# Recognizing an arginine-rich surface on an ANTAR domain protein

Arginine is a demanding partner. Its charged tip calls for carboxylates or other hydrogen-bond acceptors, while its flexible stem can rest against hydrocarbon. The site considered here, on an ANTAR domain-containing protein from Streptomyces, sets a row of arginines beside a nonpolar patch, presenting a binder with both kinds of chemistry at once.

Target sequence: MGADPAERTANPDVTGELRGAPPHAHRLEAETQAQMRAEITQLRQALSSRTVIGQAQGMLMALAACSADEAWDVLVEVSQRTNIKLREVAAALVAAAGGNELPASVRVPLRQSVRRVRNAG

Starting binder, a 68-residue miniprotein: MKLLILKAYLKNLKLDLGDTENILKEIEKANISEEEKKELIEYYSEEKKEIKEDMEETKKMIKEEEAQ

Co-folded model of the target and the binder:
């Protein structure tokens, strides 16, 4: 029985997954200025998260000589094993390329996942 | 780039190796049963072997990248 990280650290991760408005141009004309700013902020945050995940995928493709899909699987596996959100795992990996040390909690699952992918090719 | 990423990964593997060697030392001193010690030593000895293999592969990739 593996550790169940949800029992002590469960926070709902709800806001970034919701889409408020229908297709982009649809019906924004009725929204208040505050609603428009909130939507822009949410979009900027979503785009920033995708950038760091893409950067981490590129790094993993280099580390494991693997496809972008395989790199995605590595990020998901590490996120699941650590109970750390996917974007935060990606950010830690990108920061490590800049000279920061990876936390040991991420470092070991990352090594094991990279090794598995390297051996599967 | 790829070379910088590979060198950073090698540095992290060296940290993992050092941590694993320290864990093996701590297992010998641990107040646990001899059966548990044997299981943990076997596990971390295999980890150590795997880390060394991954270091050699990463060094090989670094040399290949430097040759380009």
């Amino acid at each position: 029985m593996g550790a169940d990280p949800a029992e002590r650290t469960a926070n709902p991760d709800v806001t970034g997954e919701l889409r408020g408005a229908p297709p982009h141009a649809h019906r924004l004309e009725a929204e208040t200025q505050a609603q428009m700013r909130a939507e822009i902020t949410q979009l900027r945050q979503a785009l920033s998260s995708r950038t760091v995940i893409g950067q981490a995928q590129g790094m993993l493709m280099a580390l494991a000589a693997c496809s972008a899909d395989e790199a995605w699987d590595v990020l998901v596996e590490v996120s699941q094993r650590t109970n750390i959100k996917l974007r935060e795992v990606a950010a830690a990996l990108v920061a490590a390329a800049g000279g920061n040390e990876l936390p040991a909690s991420v470092r070991v699952p990352l090594r094991q996942s990279v090794r598995r992918v390297r051996n599967a090719g | 780039m790829k070379l910088l990423i590979l060198k950073a990964y090698l540095k992290n593997l060296k940290l993992d190796l050092g941590d694993t060697e320290n864990i093996l030392k701590e297992i010998e001193k641990a107040n646990i049963s001899e059966e548990e010690k044997k299981e943990l030593i076997e596990y971390y000895s295999e980890e150590k072997k795997e880390i060394k293999e991954d270091m050699e592969e990463t060094k090989k990739m670094i040399k290949e990248e430097e040759a380009q």

All structures are predicted, and every binding outcome is computed from their interfaces rather than measured.

The binder's first helix lays I5, L6 and Y9 against the target's nonpolar patch (M59, L63 and V114), then offers D16 and D19 to target R107. Its second helix runs along target R111, Q112, R115 and R118. Each mutant is made from, and compared with, the best design so far, initially the starting binder.

## The arginine row and the nonpolar patch

With E47V, the predicted interaction keeps about the same strength. Binder E47 forms a salt bridge with target R111 and a hydrogen bond to Q112, whereas valine only grazes R111. The salt bridge from binder E50 to target R115 also disappears. These links seem dispensable here, but nothing is gained and the replacement is not kept.

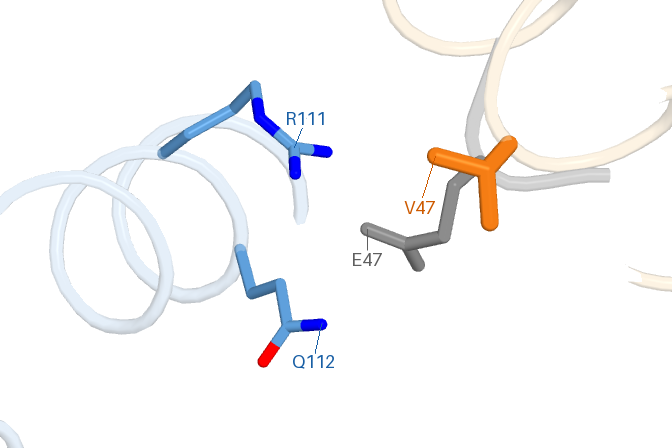
E47V beside target R111 and Q112, with the old side chain in gray, the new one in orange and target residues in blue. Here and below, any dashes link polar atoms that lie close in one sampled model; some don't hold up in repeat predictions, and the text doesn't count them.

Binding after L13F+E50M+M61S is predicted to be far weaker. Binder L13 originally rests against target R111, E50 pairs with R115, and M61 is marginal to the interface. The mutant cannot be placed reliably on the target, so its contacts are unknown. A bulkier ring at 13 or the loss of a polar group at 50 could be responsible.

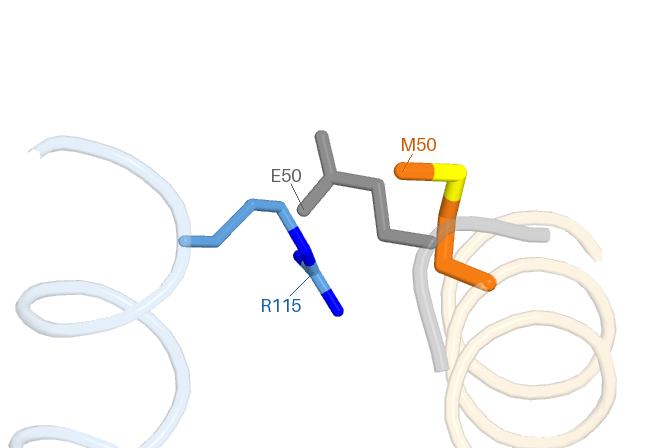
E50M beside target R115.

Introducing Y9N+D16E+M61L greatly decreases the predicted affinity, and again no dependable binding mode emerges. Asparagine is smaller and more polar than binder Y9, which covers target L63 and V114. Glutamate keeps the charge of D16 but extends it beyond the position from which it bridges target R107 and R111. Either may matter, and the peripheral replacement at 61 cannot be excluded.

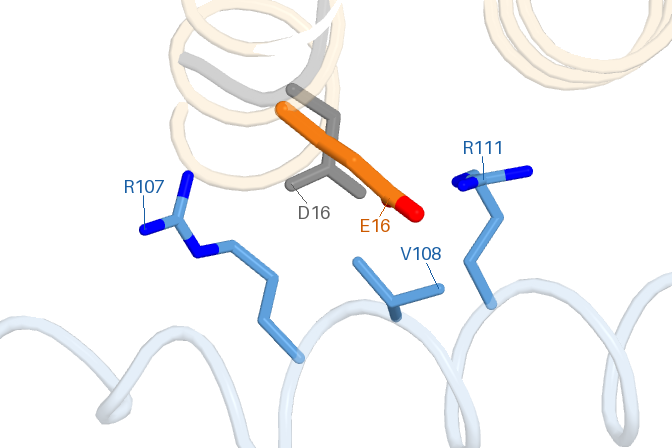
D16E with target R107, V108 and R111, the mutant overlaid on the earlier design's pose.

For Y43E+E50R+D54S, the computed verdict is much worse binding, with the binder's placement uncertain. Binder Y43 only skims target Q112, but E50 and D54 both form salt bridges with R115. Removing these acids and putting a positive charge in place of one plausibly turns attraction into repulsion.

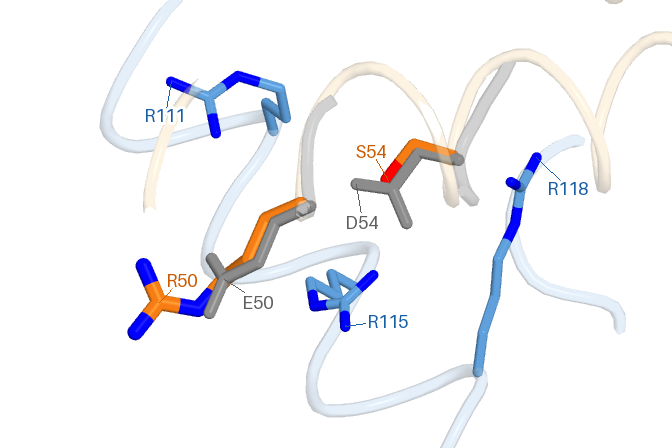
E50R and D54S with target R111, R115 and R118, the mutant overlaid on the earlier design's pose.

D16Y renders the binder far less sticky in the model, which finds no convincing complex. Here one replacement is enough. Binder D16 lies against target R107 and forms salt bridges with both R107 and R111, and a large neutral ring probably suits neither the space nor the charge between them.

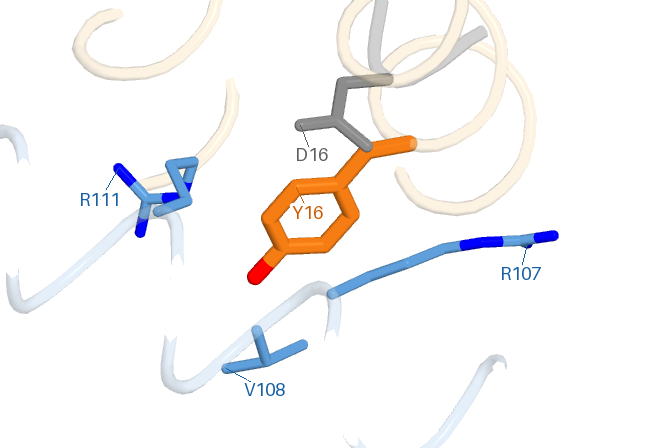
D16Y with target R107, V108 and R111.

The modelled interaction of E47I+E50F+D54Q loses much of its strength, and the arrangement of the complex becomes unclear. The binder gives up acids that pair with target R111 and R115. Since E47 tolerates valine, suspicion falls mainly on positions 50 and 54, or on the combined loss of charge.

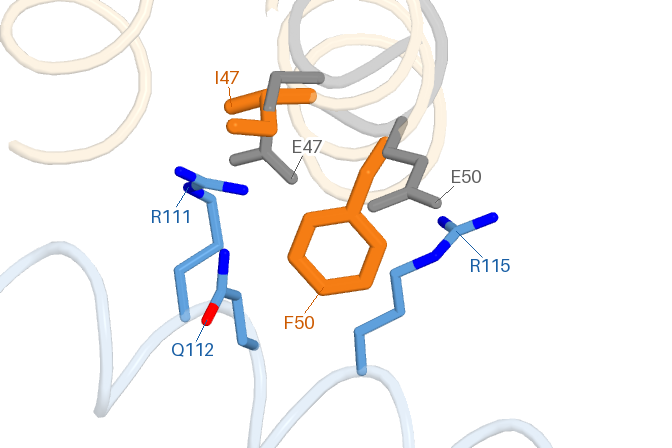
E47I and E50F with target R111, Q112 and R115, the mutant overlaid on the earlier design's pose.

Binding after L4A+Y9K+E47R is expected to be far weaker, with no trustworthy geometry to inspect. Binder L4 only brushes target A97. The other replacements put lysine where Y9 covers nonpolar surface and arginine where E47 faces target R111. Added positive charge is a likely liability, though its effect is not isolated.

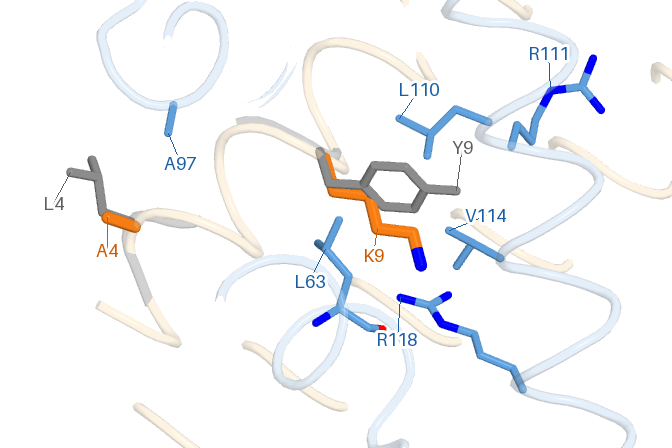
Y9K and L4A with target L63, A97, L110, R111, V114 and R118, the mutant overlaid on the earlier design's pose.

Introducing Y43N leaves the predicted affinity essentially unchanged. The binder's faint contact from position 43 to target Q112 vanishes, as does the hydrogen bond from E47 to Q112, while Y9 gains contact with target L110. This edge of the interface appears forgiving, and the replacement is not retained.

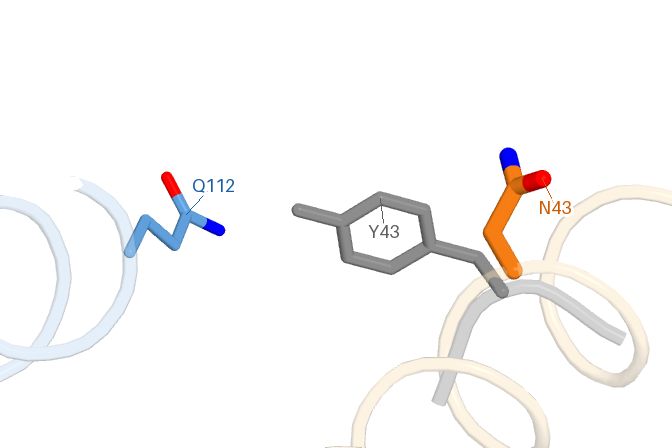
Y43N near target Q112.

The computed verdict on I51R is sharply worsened binding. Binder I51 provides a hydrocarbon surface for target R111, and with arginine there the binder has no well-defined position on the target. The likely cause is a long cation placed against another, where a compact nonpolar group used to fit.

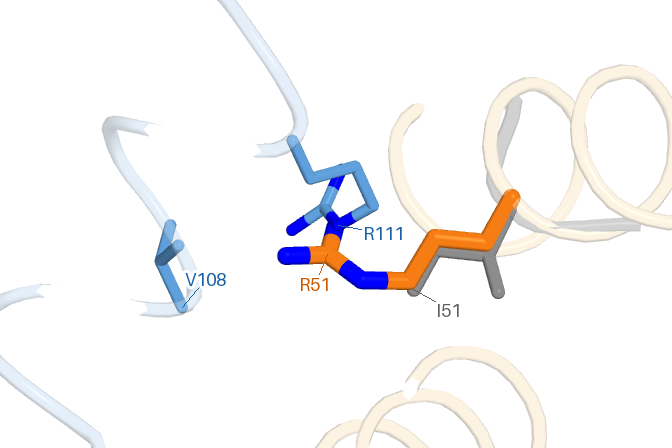
I51R with target V108 and R111, the mutant overlaid on the earlier design's pose.

E50N makes the binder much stickier in the prediction. Binder E50 lies against target R115 with a salt bridge and a backbone hydrogen bond. Asparagine keeps the close contact and the backbone bond but exchanges the salt bridge for a further hydrogen bond, while binder L15 loses touch with target E101. Binder E53 and D54 already offer charge to R115, so a shorter, neutral amide may fit it without crowding acids together. This mutant becomes the best design so far.

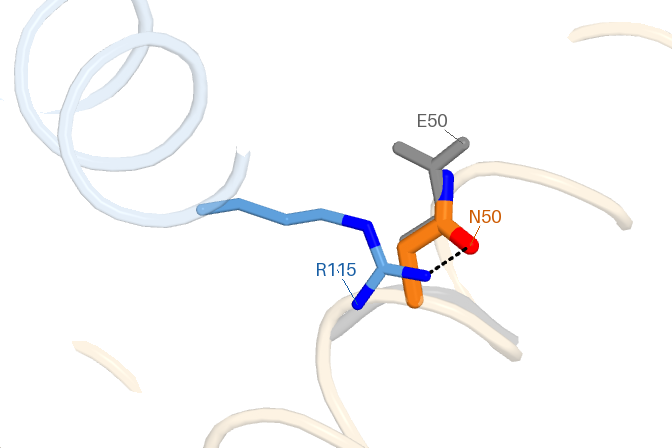
E50N beside target R115.

## The target loop and positions outside the interface

With K11F, the predicted interaction loses strength. Binder K11 has no lasting target contact, whereas phenylalanine reaches E101 in the target's loop, and binder N12 now touches target L102 and hydrogen-bonds to its backbone. The added contacts do not explain the decline, although a nonpolar ring is a poor chemical match for glutamate. K11 stays.

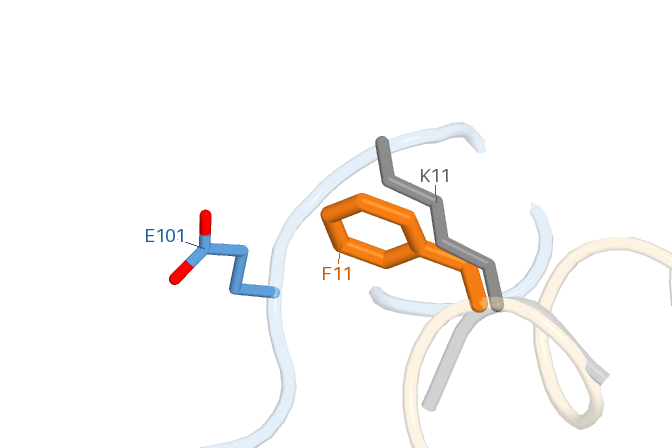
K11F beside target E101.

Binding after L6M+N12G+T58V is computed to be far weaker. Binder position 6 makes only slight contact with target L63 before and after. Glycine largely gives up the contact of N12 with target R107, and valine cannot make the hydrogen bond of T58 to R118. Binder M1, L4 and A8 gain contacts with target M59, A97 and A96, respectively, but Y9 leaves V114, D16 sits less closely against R107, and E57 leaves R118. The binder seems to shift toward its N-terminal contacts at the expense of the arginine row.

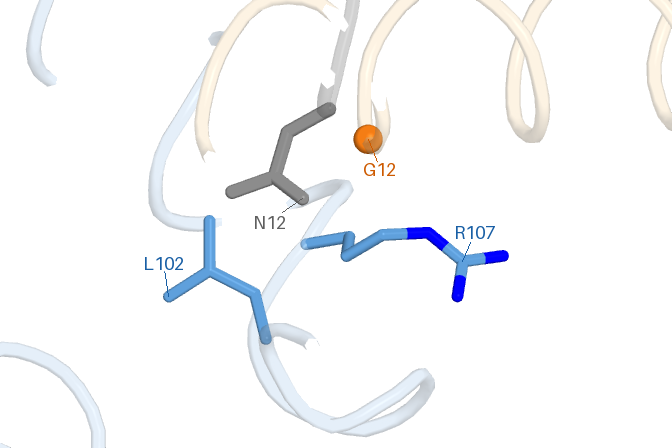
N12G with target L102 and R107.

Introducing T20A+I41F+S45T increases the predicted affinity. None of these binder positions makes persistent contact with the target, before or after, so the interface offers no explanation. An effect on the binder's own helices is possible. All three replacements are carried forward.

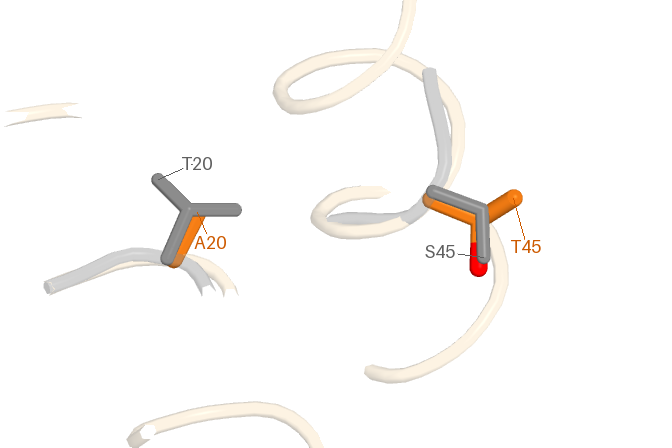
T20A and S45T, with no target residue close enough to be drawn.

For N12Q+I27L+L40K, the computed verdict is improved binding. Binder N12 rests against target R107, and the longer glutamine keeps that contact while reaching L102 and hydrogen-bonding to its backbone. Binder L15 regains target E101, and D54 adds a backbone hydrogen bond to R118. Positions 27 and 40 stay clear of the target. Q12 is an appealing explanation, but it is not tested alone, and similar loop contacts accompany the decline with K11F. The three replacements join the best design so far.

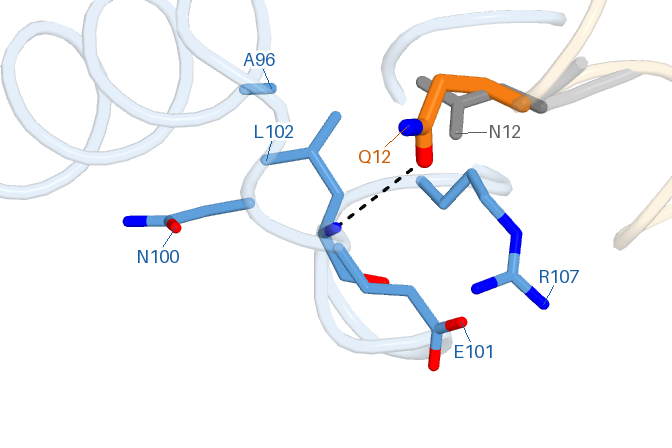
N12Q with target A96, N100, E101, L102 and R107.

## The second helix at target R115 and R118

L13M+D54Y+E57W leaves the binder far less sticky by prediction, without a credible docked structure. Binder L13 lies against target R111, D54 engages R115 and R118, and E57 touches R118. Aromatic rings can stack with arginine, but here they displace acids and may be too bulky. The share due to methionine is unknown.

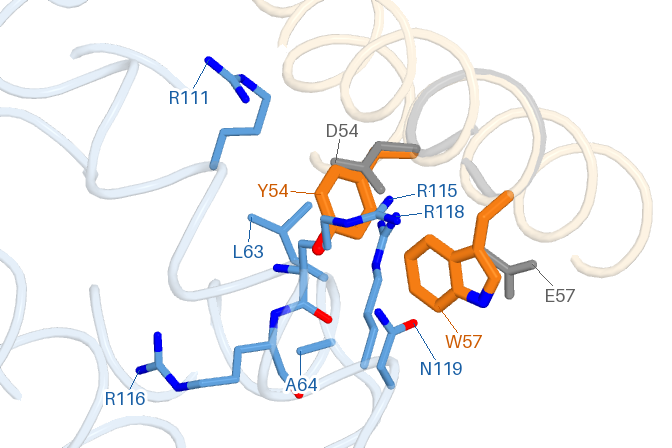
D54Y and E57W with nearby target residues including R111, R115 and R118, the mutant overlaid on the earlier design's pose.

With I5L+N50E+D54E, the modelled interaction loses a great deal of strength. Binder L5 keeps the contact of I5 with target M59 but not with L63, which binder L6 also leaves. Glutamate at 50 still touches target R115 but lacks the hydrogen bonds of asparagine. E54 forms salt bridges with both R115 and R118, yet loses the backbone bond to R118, and a hydrogen bond from binder Y43 to target Q112 breaks. The extra salt bridge does not rescue the mutant. Undoing E50N probably contributes, though the other replacements may too.

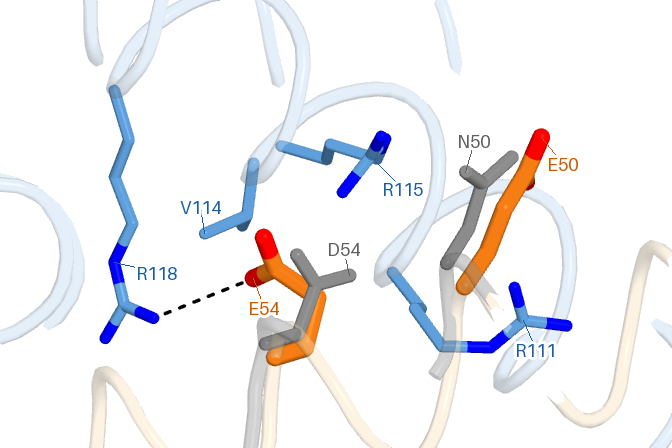
D54E and N50E with target R111, V114, R115 and R118.

Binding after E53P is predicted to be far weaker. Binder E53 forms a salt bridge with target R115, whereas proline makes no stable target contact. On the other helix, Q12 loses its hydrogen bond to target L102, and L15 parts from E101 and R107. Proline lacks the backbone NH that a helix needs, so these distant losses suggest distortion as well as lost charge.

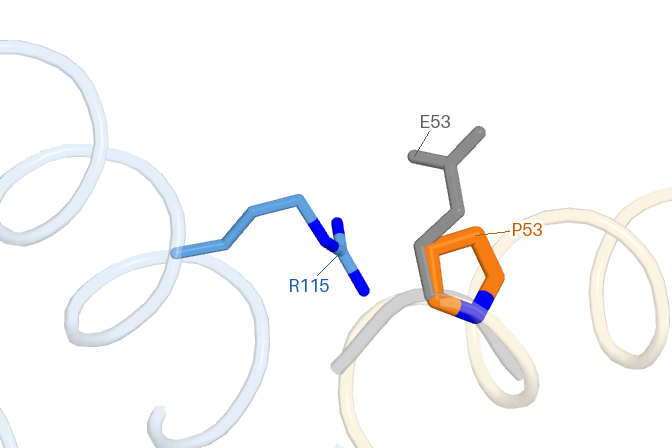
E53P near target R115.

## The assembled interface

The best design overall carries N12Q+T20A+I27L+L40K+I41F+S45T+E50N. It has a confidently modelled interface and is predicted to bind far better than the starting binder.

Final sequence: MKLLILKAYLKQLKLDLGDAENILKELEKANISEEEKKEKFEYYTEEKKNIKEDMEETKKMIKEEEAQ

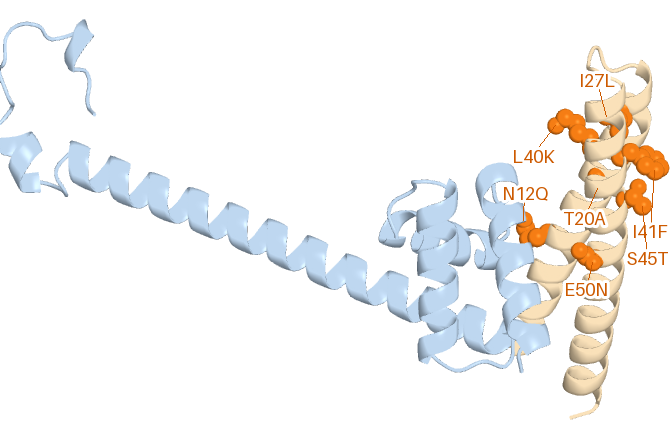
The final complex, with the target in pale blue, the binder in pale orange and side chains that differ from the start as orange spheres.

The predictions favor a binder that meets target R107 and R111 with an aspartate at position 16 and gives R111 a compact nonpolar neighbor at 51. At target R115, they favor a neutral asparagine at 50 alongside the acids E53 and D54. The best design also keeps I5, L6 and Y9 on the nonpolar patch, L13 against R111, Q12 at the loop, and E57 and T58 at R118, although these positions are varied only in combination. Binder positions 43 and 47 appear more tolerant.

The predictions disfavor positive charge facing the arginine row, bulky rings in place of its central acidic partners, and proline within the second helix. On this surface, the length and placement of a polar group appear to matter more than simply adding salt bridges.